# Mutating a minibinder against a bacterial CinA domain

A histidine sits on a helix of the target, the C-terminal domain of a bacterial CinA domain-containing protein, between small nonpolar side chains and a lysine. Its ring offers both a surface to pack against and a partner for hydrogen bonds. Our starting design is an 81-residue minibinder facing this site.

Target sequence: MKRYTRTPELVVASLMKSSGLTLAVGESCTGGLLSHKITNVSGSSEYFIGGIIAYDNKIKEALLNVPIQILKRFGAVSKETALAMAHGVKTKLVSDIGIAITGIAGPTGGSKIKPVGTVFIAISGKTKKECKRFLFKGNRKTIKLSASNKALNMLKEFLLAEG

Starting binder: MEEFLNKKFKNSFEMMQEFLKILEKIFPEIKENPELQVEILFKIWDLEDKMDFSELQEFLYKALIKAKNPEEVKEILKLLQ

Predicted structure:
């Protein structure tokens, strides 16, 4: 039975609706693609509050309340920044869960320590939070898509673990 | 420090920034320890999920007056985790 495991946004929608929880999204490198995938599912307004595309660091600070200390010390692409973005979007948009993506979609901007394809995805819930680092392969568009799909799968697992 | 307890903040982010500013005055060495600053920030965010605004403000004030060093701030905030 393979039909329902192929579309993570459909699984997330089902879990979010049944939980009664609400979701806010913070995006950087994905540019709105995660939010787009969520809204492609009819009825997403039942749980999806909205999202903020915080592409520039000034926006991360101003709209997602990412402390400047974190941005200066760890950079925009870091566990610390991703966690701050997830918390910030949750509190700013008043949701039960915040999820955030920050990373390097390329083709430029990578380094040896954080090569192109490095992406941090963080989830901030009421009782727990998590952040994972990934290294996705491919061009700019495939990295953005992979990051968005991975974020949805992470959210699925977060919800199944009582998130 | 008493000014912190009586100040009207627009939101918890403003309150948190003032808290860190006061900590920096009390314990200047914290400026050279960004990892501890980040740990304190994350503890405050965990408390924000558990307390209403006035409870958080009062608890942060108590941490400011009780702590004898910057590491103790982290430990006081941790007790409610």
């Amino acid at each position: 039975m393979k039909r329902y495991t192929r579309t993570p946004e459909l699984v997330v929608a089902s879990l979010m609706k049944s939980s009664g929880l609400t979701l806010a999204v913070g995006e950087s490198c994905t540019g709105g693609l995660l939010s787009h995938k969520i809204t492609n599912v009819s009825g997403s307004s039942e749980y999806f509050i909205g999202g903020i595309i915080a592409y520039d660091n000034k926006i991360k600070e101003a709209l997602l309340n990412v402390p400047i200390q974190i941005l200066k010390r760890f950079g925009a692409v870091s566990k610390e920044t991703a966690l701050a973005m997830a918390h910030g979007v949750k509190t700013k948009l008043v949701s039960d869960i915040g999820i955030a993506i920050t990373g390097i979609a390329g083709p430029t901007g990578g380094s040896k320590i954080k090569p192109v394809g490095t992406v941090f995805i963080a989830i901030s819930g009421k009782t727990k939070k998590e952040c994972k680092r990934f290294l996705f392969k491919g061009n700019r568009k495939t990295i953005k898509l992979s990051a968005s799909n991975k974020a949805l799968n992470m959210l699925k697992e977060f919800l199944l673990a009582e998130g | 420090m008493e000014e912190f307890l009586n100040k009207k903040f627009k939101n918890s982010f403003e309150m948190m920034q003032e808290f860190l500013k006061i900590l920096e005055k009390i314990f200047p060495e914290i400026k050279e320890n960004p990892e501890l600053q980040v740990e304190i920030l994350f503890k405050i965010w965990d408390l924000e999920d558990k307390m209403d605004f006035s409870e958080l403000q009062e608890f942060l004030y108590k941490a400011l007056i009780k702590a004898k060093n910057p590491e103790e701030v982290k430990e006081i905030l941790k007790l409610l985790q």

All structures and outcomes here come from computation, not experiment.

The binder's helix 4 lies across the target's H87 and nearby P67, I70, F74, L83 and A84, with acidic side chains reaching the target's K90 and K129. Helix 2 approaches N65 and P67. Mutations always belong to the binder, and the residues they contact belong to the target. Each variant is built on, and compared with, the baseline: the best design so far.

## F13M and D46E

The binder's F13 packs against N65 and P67, while D46 forms a salt bridge with K129. The F13M/D46E variant shows greatly reduced predicted binding. It has no reliable pose, so its contacts cannot be read. Losing the ring or lengthening the acid could be responsible.

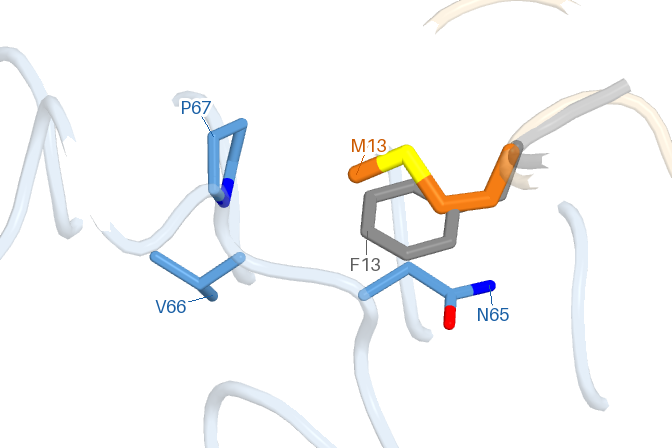
F13M near the target's N65, V66 and P67, with the old side chain gray, the new one orange and target residues blue. Only one of the repeated predictions is pictured each time, with dashes for its possible hydrogen bonds; the discussion ignores those that don't recur across predictions.

## F42I and W45Y

F42 rests on L83, and W45 covers P67, A84 and H87. With F42I and W45Y, the design is modelled as a looser binder than the baseline. Its placement is uncertain. Isoleucine may cover too little surface, or tyrosine's hydroxyl may lack a partner.

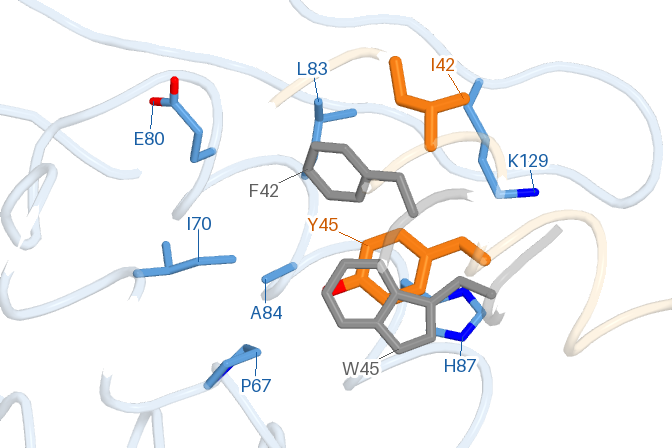
W45Y and F42I with the target's P67, L83, A84 and H87.

## F13L and Q37L

These leucines replace F13, which lies on N65 and P67, and Q37, which grazes Q69. The predicted interaction suffers. No dependable pose emerges, though the missing aromatic ring at 13 is a possible cause.

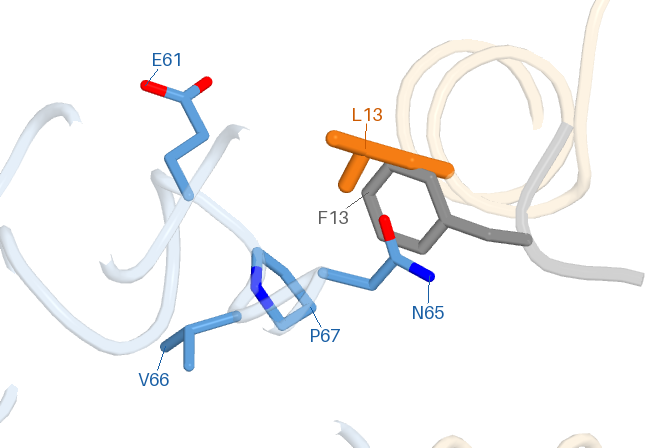
F13L beside the target's E61, N65, V66 and P67.

## Q17H and D46R

Q17 only brushes P67 and Q69, whereas D46 pairs with K129. The computed effect of Q17H/D46R is strongly unfavorable. The binding position is unresolved, but arginine would put a positive charge beside the target's lysine, plausibly turning attraction into repulsion.

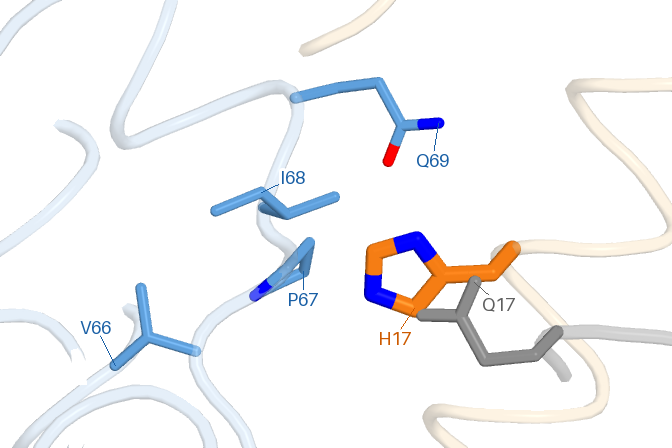
Q17H near the target's P67, I68 and Q69.

## Q17R and V38L

Q17R alters that same light contact with P67 and Q69, and V38L enlarges a side chain resting on F74. Predicted binding moves sharply downward. Without a trustworthy pose, there are no contacts to explain why.

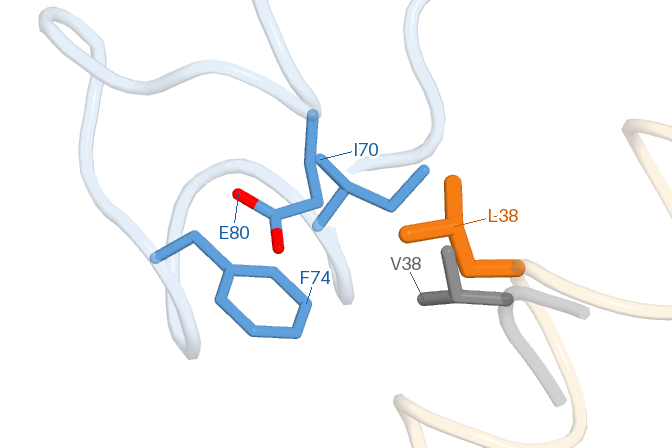
V38L beside the target's I70, F74 and E80.

## W45P and E48Y

W45 spans P67, A84 and H87, and E48 hydrogen-bonds to H87. The W45P/E48Y variant is expected to bind far less tightly than the baseline. It finds no convincing pose. Proline removes the broad ring and can disrupt a helix, while tyrosine changes the histidine's polar partner.

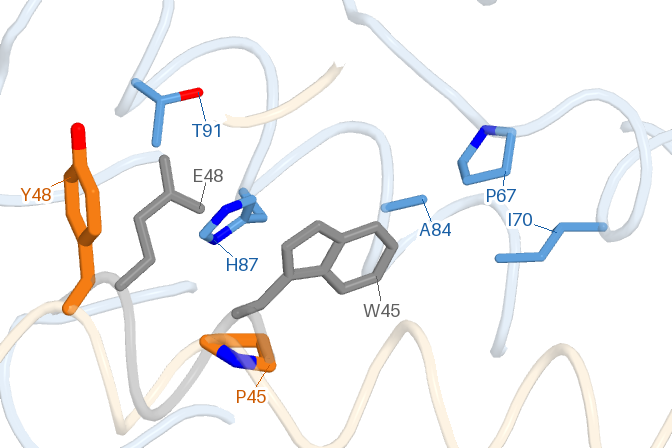
W45P and E48Y, laid onto the earlier design's pose, near the target's P67, A84 and H87.

## F13H and D46Y

Histidine replaces the phenyl ring on N65 and P67, and tyrosine replaces the acid facing K129. This variant shows reduced binding in the model. Its pose is uncertain, but tyrosine cannot be expected to maintain a salt bridge, and histidine offers less nonpolar surface.

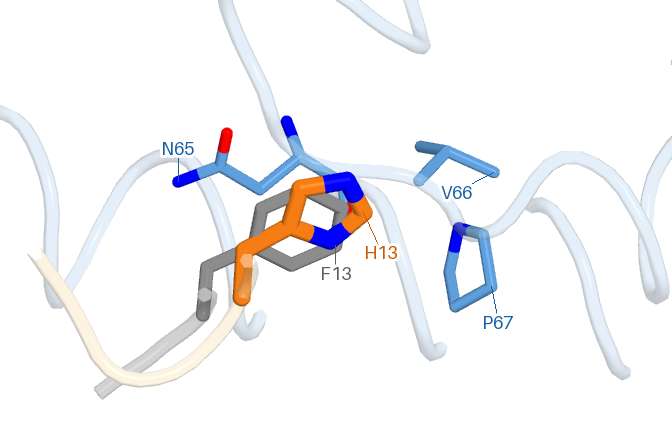
F13H with the target's N65, V66 and P67.

## F42L and E48D

F42 packs on L83, and E48 reaches H87. F42L with E48D gives a much looser predicted binder. No reliable arrangement appears. Both replacements are smaller and might fall short of their partners.

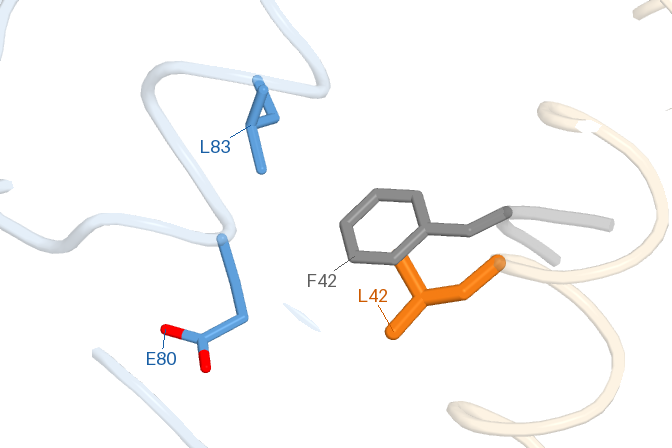
F42L near the target's E80 and L83.

## D46W and E48T

These mutations replace the acids that engage K129 and H87, respectively. The modelled interaction suffers badly. The binder has no well-defined placement, and losing negative charge beside a lysine-bearing surface is one plausible reason.

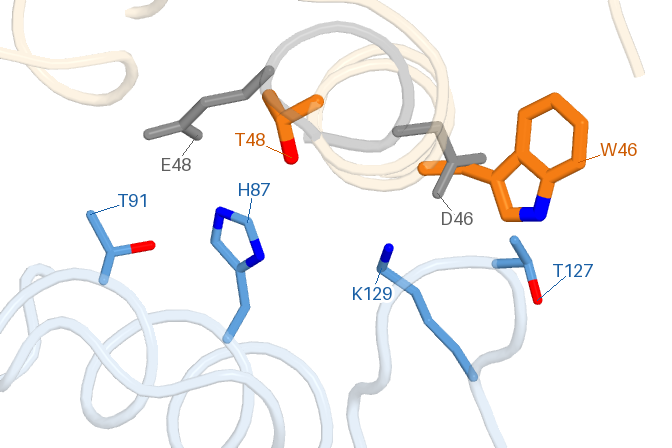
D46W and E48T with the target's H87, T91, T127 and K129.

## F13M and D49S

F13M again changes the contact with N65 and P67, now alongside a mutation of D49, the salt-bridge partner of K90. The prediction is strongly unfavorable. The pose is unresolved, and neither the lost ring nor the lost charge can be singled out.

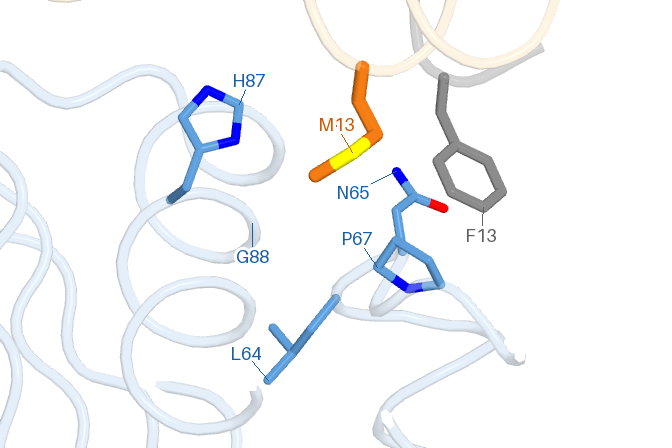
F13M near the target's N65, P67 and H87.

## F13Y and W45F

F13Y adds a hydroxyl to the ring on N65 and P67, while W45F shrinks the ring over P67, A84 and H87. Predicted binding moves sharply upward, and this variant becomes the baseline.

Y13 keeps the old contacts, and also packs against and hydrogen-bonds to E61. F45 touches the same residues as the tryptophan. Elsewhere, the binder's L20 gains Q69, V38 gains I70, and L41 shifts from I70 to Q69.

Tyrosine may suit position 13 because it combines a broad ring with a hydroxyl that reaches the glutamate, which methionine, leucine and histidine do not offer. Phenylalanine may fit position 45 as a compact, wholly nonpolar ring. The mutations arrive together, so they share the credit.

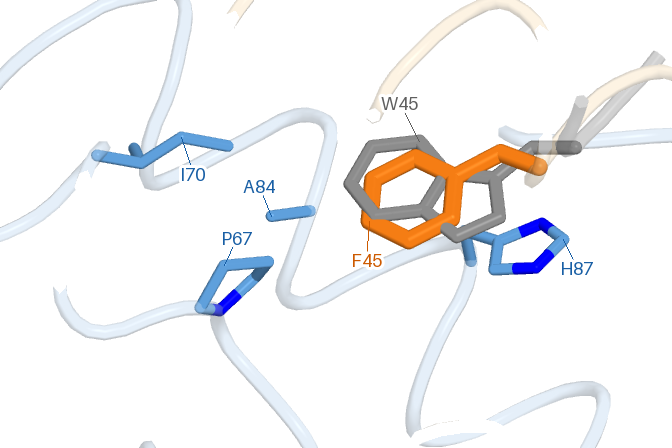
W45F against the target's P67, I70, A84 and H87.

## Q17H and L20E

In the new baseline, Q17 hydrogen-bonds to Q69 and L20 packs against it. The Q17H/L20E variant should, by prediction, bind far less tightly.

H17 makes no steady contact, although E20 takes over hydrogen bonding to Q69. The binder's L41 regains I70, but Y13 loses P67, V38 loses I70, and E35 loses a salt bridge to R73. A replacement hydrogen bond apparently cannot offset these wider losses.

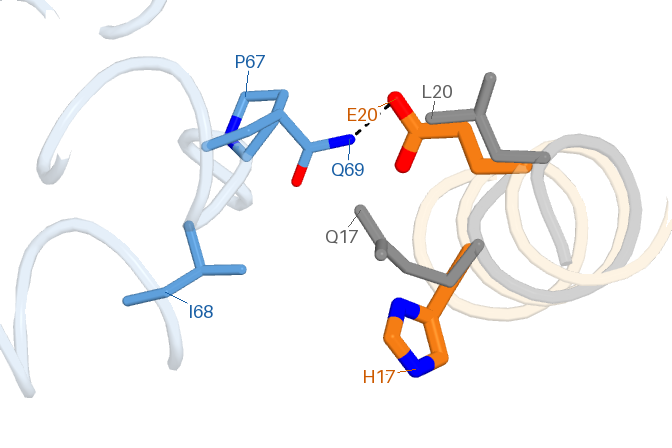
Q17H and L20E beside the target's P67, I68 and Q69.

## Q37R and V38I

Q37 skims Q69, and V38 packs on I70 and F74. The Q37R/V38I variant shows reduced predicted binding. R37 still only skims Q69, while I38 adds contact with it and the binder's L20 loses it. The larger side chain at 38 may disturb the local fit, but the contacts give no clear explanation.

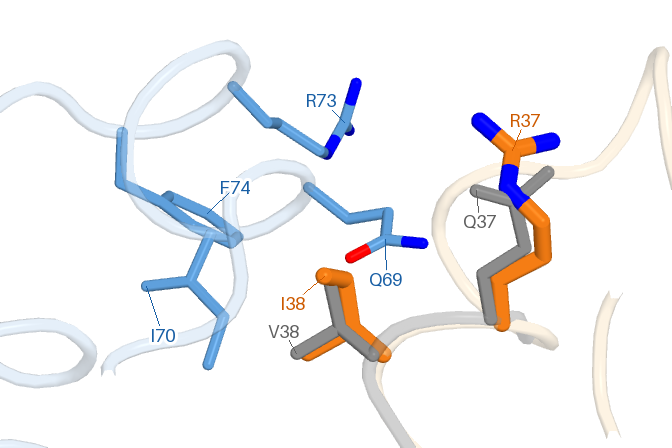
V38I and Q37R with the target's Q69, I70, R73 and F74.

## E35Y and F45N

E35 packs against R73 and forms a salt bridge with it, while F45 covers P67, A84 and H87. E35Y with F45N is computed to be a much looser binder. There is no credible pose. Removing the acid and putting a small polar amide on a largely nonpolar patch could both contribute.

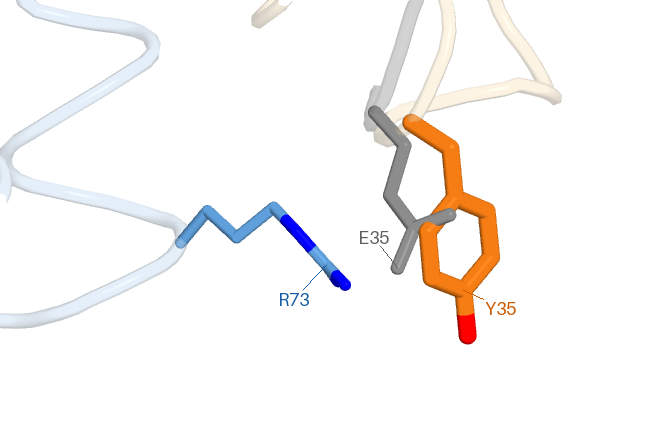
E35Y, laid onto the earlier design's pose, near the target's R73.

## M16I and E48T

M16 lightly touches P67, and E48 both packs on and hydrogen-bonds to H87. With M16I and E48T, the predicted interaction suffers greatly.

I16 has no lasting contact, and T48 keeps a hydrogen bond to H87 without the packing. The binder's E35 loses its salt bridge, V38 loses I70, and L41 slips from Q69 to I70. The shorter side chains may let the binder shift, even though the hydrogen bond survives.

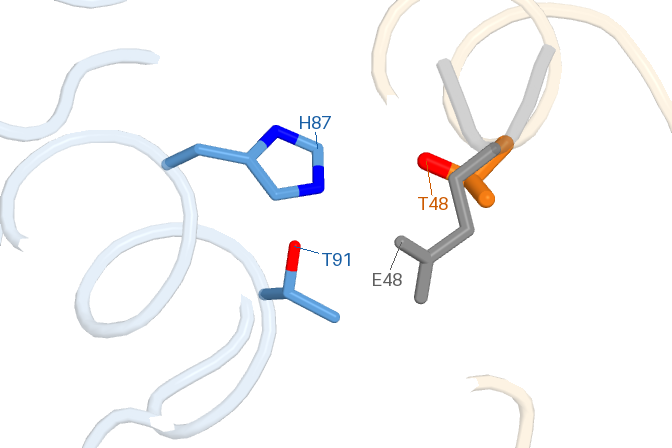
E48T beside the target's H87 and T91.

## P34L and E35D

P34 and E35 both rest against R73, with E35 also pairing with its charge. The modelled effect of P34L/E35D is favorable, and this variant becomes the baseline.

L34 packs on Q69 as well as R73. D35 gives up the packing but keeps the salt bridge, and the binder's Q37 and V38 now pack on Q69. Leucine's reach and aspartate's shorter chain may seat this end of the helix more closely, though their separate effects are unknown.

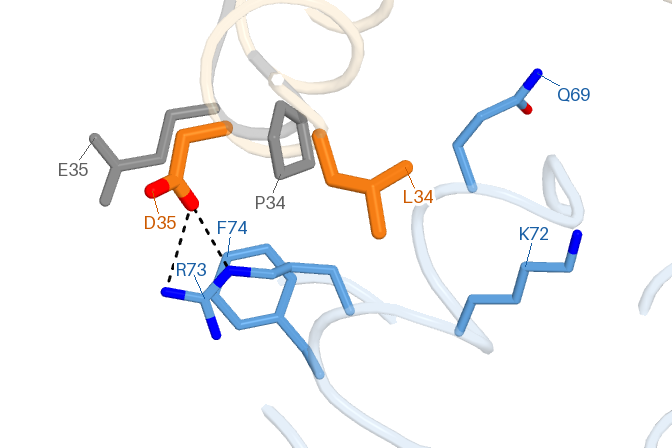
P34L and E35D with the target's Q69, K72, R73 and F74.

## F42L and E48A

F42 now packs on I70, E80 and L83, while E48 packs on and hydrogen-bonds to H87. With F42L and E48A, predicted binding moves steeply downward.

L42 touches F74 and E80 but leaves I70 and L83, and A48 only grazes H87. The binder's V38 trades I70 for R73, F45 picks up I70, and D49 switches from K90 to K129. The smaller side chains seem to leave gaps that this rearrangement does not make good.

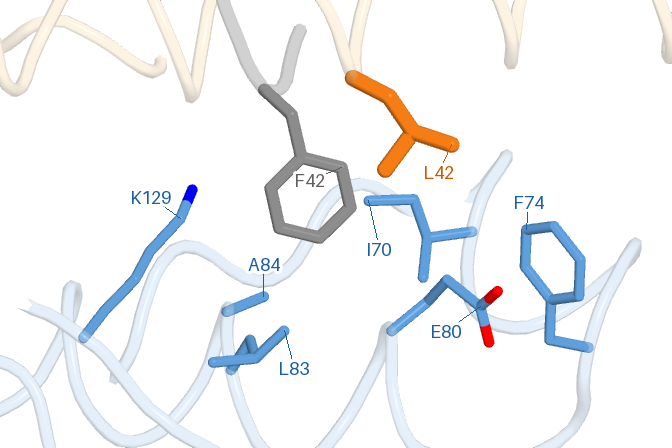
F42L among the target's I70, F74, E80 and L83.

## What this target wants from a binder

The best design carries F13Y, P34L, E35D and W45F. It is predicted to bind far better than the start, with a confidently modelled interface.

Final binder: MEEFLNKKFKNSYEMMQEFLKILEKIFPEIKENLDLQVEILFKIFDLEDKMDFSELQEFLYKALIKAKNPEEVKEILKLLQ

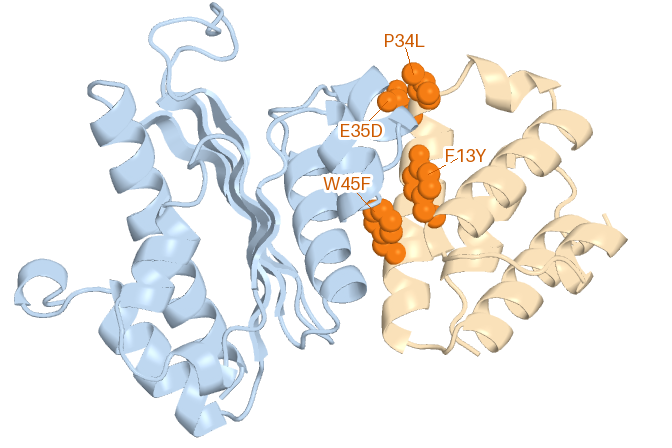
The final complex, with the target pale blue, the binder pale orange and side chains that differ from the start as orange spheres.

The predictions favor a nonpolar core on the binder's helix 4: phenylalanine at 45 over the target's P67, A84 and H87, phenylalanine at 42 against I70, E80 and L83, and V38 and L41 alongside. On helix 2, they favor tyrosine at 13, whose ring meets P67 while it hydrogen-bonds to E61. The target's Q69 takes a hydrogen bond from the binder's Q17 and packing from L20, L34, Q37, V38 and L41.

Around this core, the favored design places acids: D35 for the target's R73, D46 for K129, D49 for K90, and the longer E48 for H87.

The predictions disfavor variants that remove these charges, shorten residue 48, enlarge residue 38, replace Q17, give up the rings at 13 or 42, or put proline or a polar group at 45. Because every variant changes two positions, these preferences are inferred from pairs of mutations and are not established for any one alone.